The target is precorrin-2 dehydrogenase from Campylobacterales.

Target sequence: MAYFPMFVNLEQCDCLVVGGGEVALRKIEQLVKFSPRLTVIAPSVHPEISELARHYPIAIYERGYSINDLEGRFLVIGALDDLFEQERIFNYCKENHIHVNCVDSPLLCSFIFPALIVNDDLTIGINTAGRAPAVSSALRKFLTTLIPKGIGDLIDHVDSIRHSEPVGKERQEKIIRICKDFFGQ

Starting minibinder sequence: MSDAEIVQAMKIETMDFVRNGATKEEARKLLNRVKKAYRKIKDDDGDEQTADMIALAKKLIRALEKELKK

Here is the predicted structure of the unmutated complex.
């Protein structure tokens, strides 16, 4: 199965995590970087989820979920221990065209969490189709060492030149030189 | 078969055992298969999808151990 790489703007998107354990924590840690409207529903939550909520706008409800909690969500993460409740969440989301990631259905998820590199405004997602996960991990580490520090400053600098300097060949050549120098080319 | 295909097949089988019952021999054989898959998958340095498969395998182990104690 191939997943088409797509960057989704999660700002103001209603994202629900059902569950409060280690699986929920891992998914929340990745989502908060993208500023969703994040809700977590679980009878109890991992202490690190509570700590994240002190730094990120996460609404936490310490109760069991009901199927009505899923209505109208852009995206739902099913992270419950109960296999049958996970199946119910998955089926509801599929029938209602809600994006669902359910760890109990690795072949049926409509989207995946790729290996991520996030440096300021630069985002790189890596997917090797679930094959040879050590290669994906090594590639992430390798690419992380290749990306020069200050990539965000480069983006800001070039953007400033584009908006403040006259259009033409001189501006184009200046931007090309700045980028080449930054990447050692 | 991919690791994801293997674990999903074992999930379906486990849910069937919990829903419809199984002999202790059937449940123990499946438990041993799940434990073997778990050890193989856990041995790899993995990504988020691997972490998800590990979490699922742990759930299956717990469910089958509960069935064996009935």
């Amino acid at each position: 199965m191939a997943y088409f790489p797509m960057f989704v703007n999660l700002e103001q998107c209603d994202c629900l995590v059902v569950g409060g354990g280690e699986v929920a924590l891992r998914k929340i840690e990745q989502l908060v970087k993208f500023s969703p409207r994040l809700t977590v529903i679980a009878p109890s939550v991992h202490p690190e989820i509570s700590e994240l909520a002190r730094h990120y706008p996460i609404a936490i409800y310490e109760r069991g979920y009901s199927i009505n909690d899923l209505e109208g969500r852009f995206l739902v993460i099913g992270a419950l221990d109960d296999l049958f409740e996970q199946e119910r969440i998955f089926n509801y989301c599929k029938e209602n065209h809600i994006h669902v990631n359910c760890v109990d259905s690795p072949l049926l998820c409509s989207f995946i969490f790729p290996a991520l590199i996030v440096n300021d405004d630069l985002t790189i997602g890596i997917n090797t189709a679930g094959r040879a996960p050590a290669v994906s991990s090594a590639l992430r580490k390798f690419l992380t060492t290749l990306i020069p520090k200050g990539i965000g400053d480069l983006i800001d600098h070039v953007d400033s030149i584009r908006h403040s300097e006259p259009v033409g060949k001189e501006r184009q050549e200046k931007i090309i030189r700045i980028c080449k120098d930054f990447f050692g080319q | 078969m991919s690791d994801a295909e293997i674990v999903q097949a074992m999930k379906i089988e486990t849910m069937d055992f919990v829903r419809n019952g199984a002999t202790k021999e059937e449940a123990r054989k499946l438990l041993n298969r799940v434990k073997k898959a778990y050890r193989k998958i856990k041995d790899d340095d993995g990504d988020e999808q691997t972490a998800d498969m590990i979490a699922l395998a742990k759930k299956l182990i717990r469910a089958l151990e509960k069935e064996l104690k009935k």

All structures and binding effects here are computed and would need confirming by experiment.

## Variant 1

Binder K11 hydrogen-bonds to target D104 and S105, while T50 and A63 graze the target. What is the verdict on K11N+T50L+A63W?

Prediction: Unfavourable; binding falls sharply against the starting design, our first reference. No reliable pose emerges, but asparagine may be too short to replace lysine.

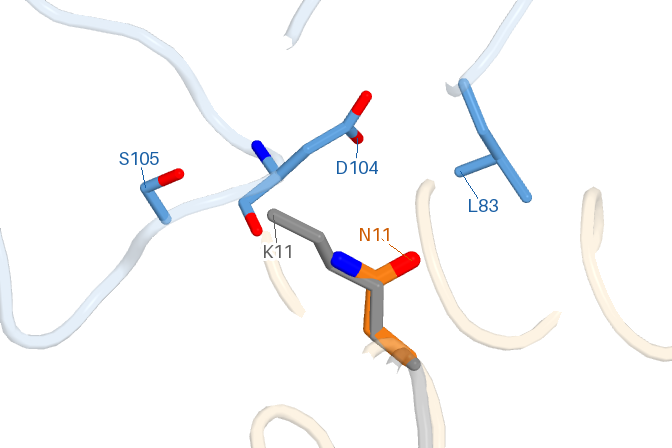
K11N overlaid on the reference pose, with the old side chain gray, the new orange, and target L83, D104 and S105 blue. In every panel, a dashed line is a polar contact in that particular model; some don't hold up in repeat predictions, and the text doesn't count them.

## Variant 2

Binder K11 holds target D104, binder L60 rests against target L83, and D44 has no steady partner. How should K11R+D44E+L60A compare with the reference?

Prediction: Likely much impaired. The pose is uncertain; disturbed hydrogen bonds or lost leucine packing could be responsible.

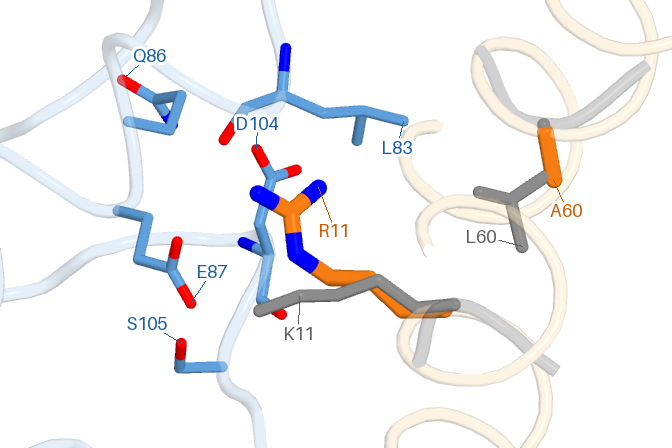
K11R+L60A overlaid on the reference pose near target L83, D104 and S105.

## Variant 3

On binder helix 3, A51 contacts target R26, while Q49 and A55 only skim the surface. Gain, loss or no change from Q49M+A51R+A55V?

Prediction: Gain, making this the reference. M49 meets target Y3 and P106, and V55 reaches target V23. Added hydrophobic packing plausibly outweighs placing R51 against the target's similarly positive R26.

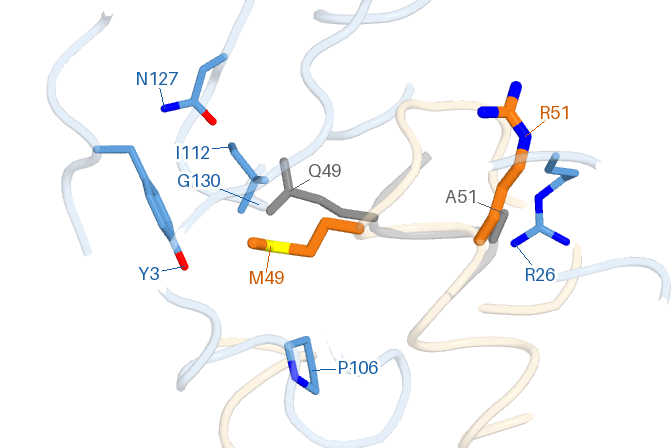
Q49M+A51R near target Y3, R26 and P106.

## Variant 4

Binder D47, R51 and V55 touch target A115, R26 and V23, respectively. Is D47L+R51E+V55A a gain-of-binding variant?

Prediction: No, it loses heavily. No dependable pose explains why. Glutamate should complement target R26, but trimming V55 or removing the loop aspartate may cost more.

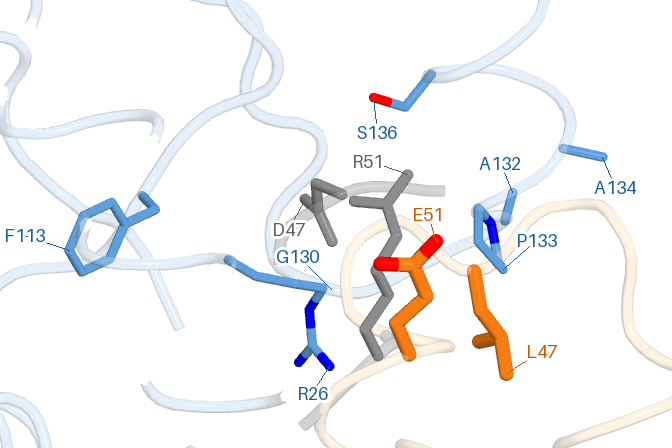
D47L+R51E overlaid on the reference pose near target R26, P133 and S136.

## Variant 5

Binder D45 bonds with target S137 and K141, and binder T50 touches target P133; I12 and M53 lack steady contacts. What verdict would you give I12E+D45T+T50G+M53I?

Prediction: Favourable; binding rises, and this becomes the reference. I53 meets target P106, and binder D47 now hydrogen-bonds to target S136. These gains may offset losing D45's bonds and placing E12 near the target's negative E87.

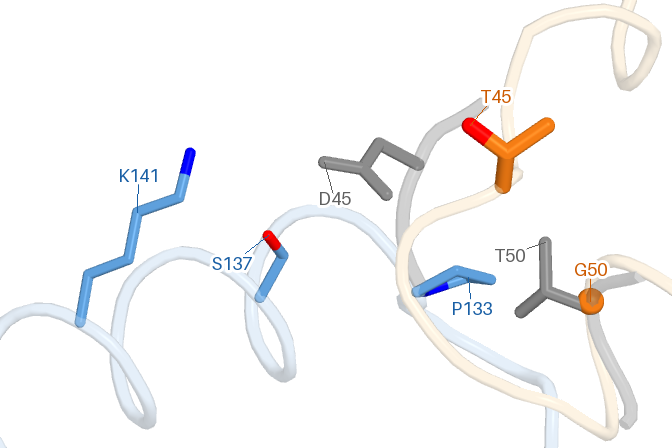
D45T+T50G near target P133, S137 and K141.

## Variant 6

Binder K59 contacts target L80, D81, L83 and D104; binder D3 and K29 have no steady partners. What outcome would you expect from D3N+K29D+K59R?

Prediction: Likely improved, giving a new reference. R59 keeps the hydrogen bond to target L80's backbone and the D81 contact, while target D104's salt bridge passes to binder K11. That rearrangement may help, though the other substitutions could contribute.

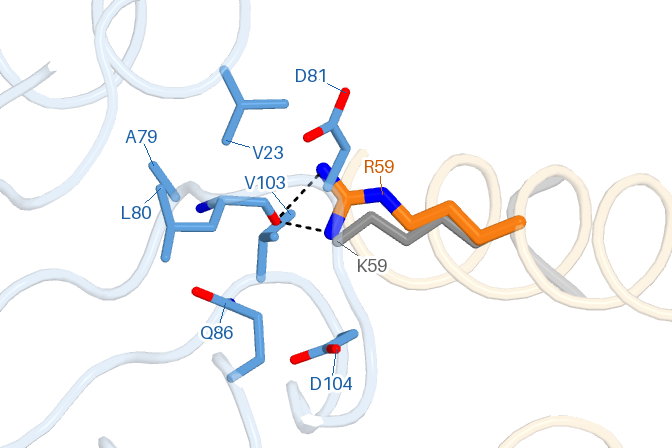
K59R near target L80, D81 and D104.

## Variant 7

Binder E5 touches target L107, while the binder loop's G46 brushes target P133 and its D47 bonds to target S136. Gain, loss or no change from E5G+G46L+D47R?

Prediction: A large loss. The pose changes, and none of the new residues makes steady contact. Perhaps the loop cannot accommodate the bulk.

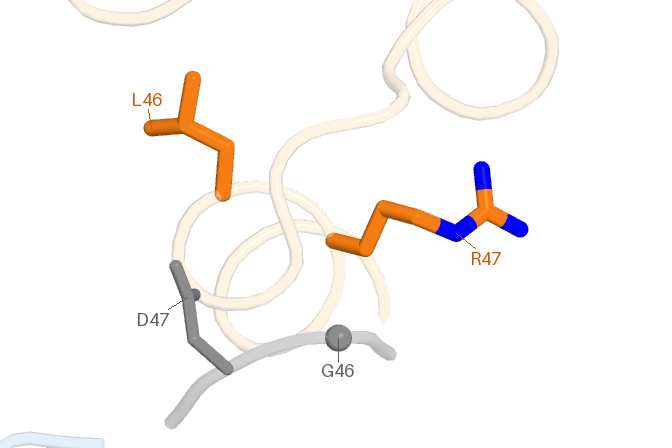
G46L+D47R, with the reference binder overlaid on the new pose.

## Variant 8

Binder R19 forms a salt bridge with target E87; binder R59 and A63 lie by target D81 and L83. Does R19Q+R59E+A63S gain binding?

Prediction: No, binding drops steeply. The pose is unresolved, but losing positive charge beside acidic target residues is a plausible cause.

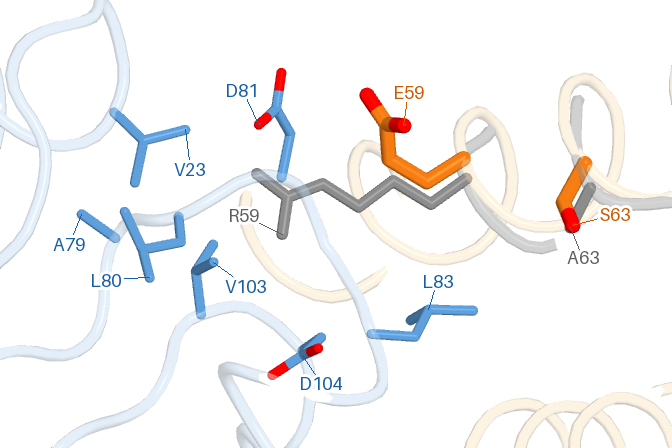
R59E+A63S overlaid on the reference pose near target D81, L83 and D104.

## Variant 9

Binder E48 pairs with target R26 and K27. Binder V18 and D44 touch target F84 and P133, and A63 grazes target L83. What is the verdict on V18M+D44V+E48Q+A63Y?

Prediction: Strongly unfavourable. No convincing pose forms. Neutralising E48 would remove its salt bridges, and the larger side chains might crowd the interface.

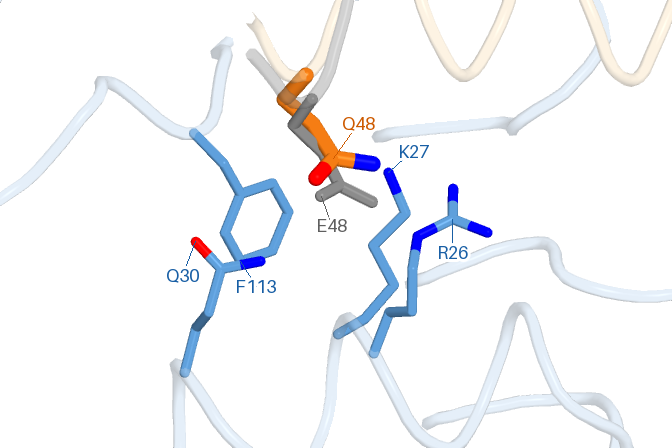
E48Q overlaid on the reference pose near target R26, K27 and Q30.

## Variant 10

Binder D44 and D47 contact target P133, and V55 fits against target V23 and V103. How should D44W+D47L+V55L fare against the reference?

Prediction: Likely much impaired. Placement is uncertain, but leucine cannot reproduce D47's hydrogen bond to target S136, which may matter.

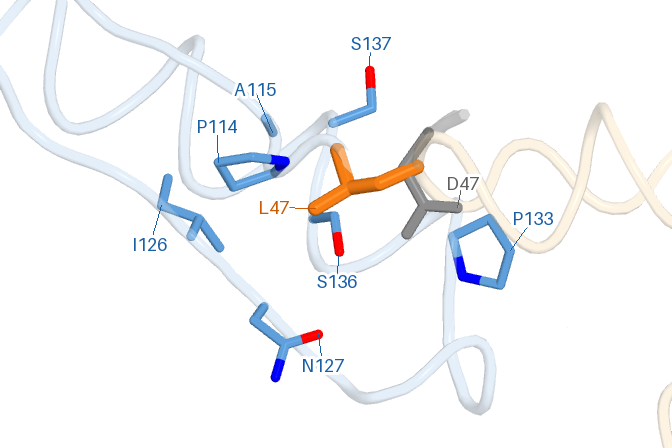
D47L overlaid on the reference pose near target P133 and S136.

## Variant 11

Binder Q8 lies against target L107, M15 against target L83 and F84, and D52 pairs with target R26 and K27. Gain, loss or no change from Q8S+M15K+D52F?

Prediction: A large loss, with no trustworthy pose. Removing salt bridges and putting charge on a hydrophobic patch are both suspects.

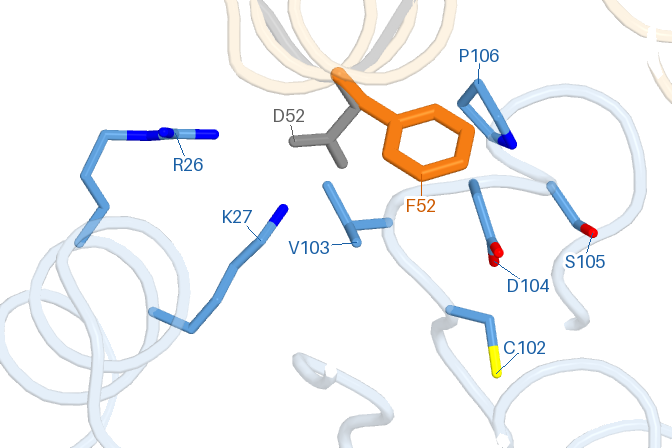
D52F overlaid on the reference pose near target R26, K27 and V103.

## Variant 12

Binder G46 skims target P133, E48 and R51 adjoin target R26, and R59 bonds to target L80. Should G46V+E48Q+R51D+R59N count as a gain?

Prediction: No, it loses substantially. D51 gains a salt bridge to target R26 and V46 adds packing, but E48's salt bridges and R59's hydrogen bond disappear, probably outweighing those additions.

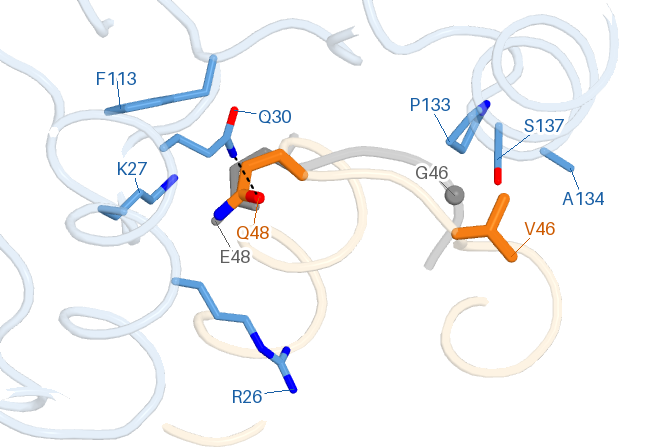
G46V+E48Q near target R26, K27, P133 and S137.

## Variant 13

Binder Q8, R51 and V55 contact target L107, R26 and V23, respectively; G50 grazes target P133. What verdict fits Q8M+G50V+R51I+V55A?

Prediction: Unfavourable; binding falls sharply. A55 scarcely reaches target V23, and binder D47 and E48 lose their bonds to target S136 and K27. The new hydrophobic side chains apparently cannot compensate.

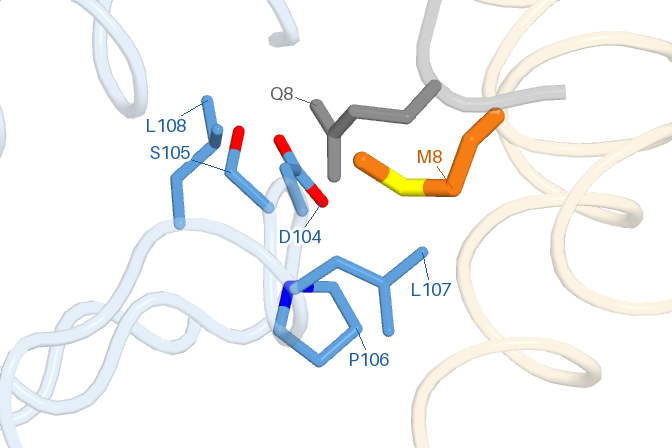
Q8M near target S105, P106 and L107.

## Variant 14

Binder R19 and R59 contact target E87 and D81, while G50 sits in binder helix 3 near target P133. What do you expect from R19Y+G50P+R59H?

Prediction: Likely far weaker than the reference. No clear pose emerges. Proline may distort the helix, and replacing both arginines sacrifices positive charge.

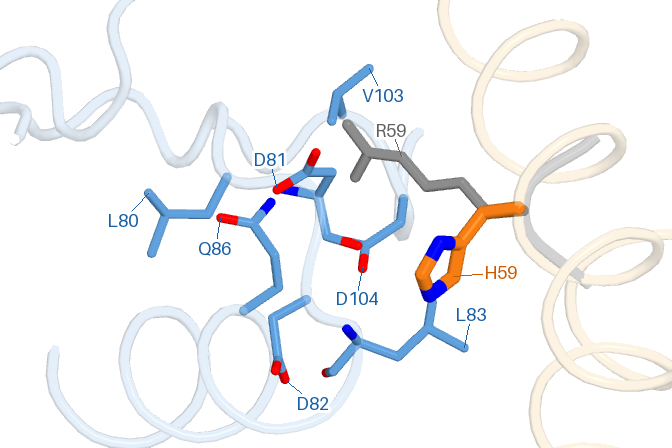
R59H overlaid on the reference pose near target L80, D81 and D104.

## Variant 15

Binder K11 bonds to target D104 and S105, E12 sits near target E87, and M15 covers target L83 and F84. Gain, loss or no change from K11S+E12K+M15I?

Prediction: Loss. I15 keeps methionine's partners and K12 removes a like-charge pairing, but S11 hardly reaches target D104. Losing lysine's bonds is the likeliest cause.

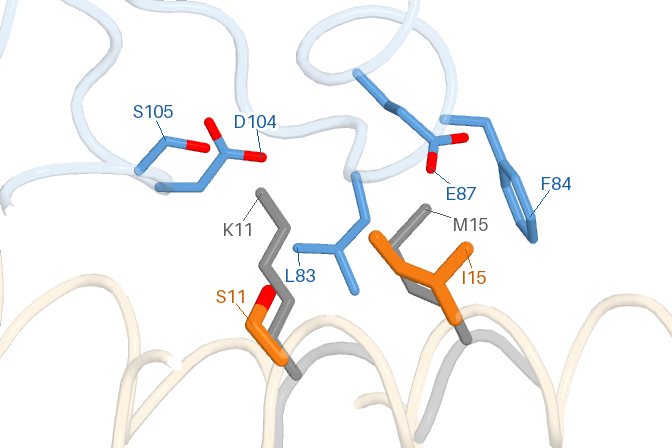
K11S+M15I near target L83, F84, D104 and S105.

## What the predictions favour

Variant 6 is the best overall, with far better predicted binding than the start. It also carries the substitutions from variants 3 and 5.

Final sequence: MSNAEIVQAMKEETMDFVRNGATKEEARDLLNRVKKAYRKIKDDTGDEMGRDIIVLAKRLIRALEKELKK

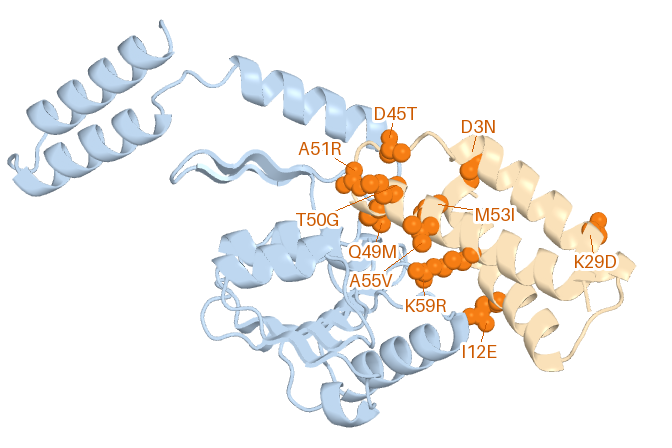
The final complex, with the target pale blue, the binder pale orange and changed side chains as orange spheres.

Because substitutions always came in groups, individual preferences remain inferences. The predictions favour matched charges: acidic binder E48 and D52 facing target R26 and K27, and basic binder K11, R19 and R59 beside target D104, E87 and D81.

They also favour hydrophobic packing: binder M15 and V18 on target F84, M49 around target L107 and I112, I53 on target P106, and V55 against target V23 and V103. In the binder loop, D47 offers a short, polar partner for target S136.

The changes to avoid, by these predictions, are stripping those charges, shortening K11, shrinking V55, and loading the binder loop with bulky hydrophobic side chains.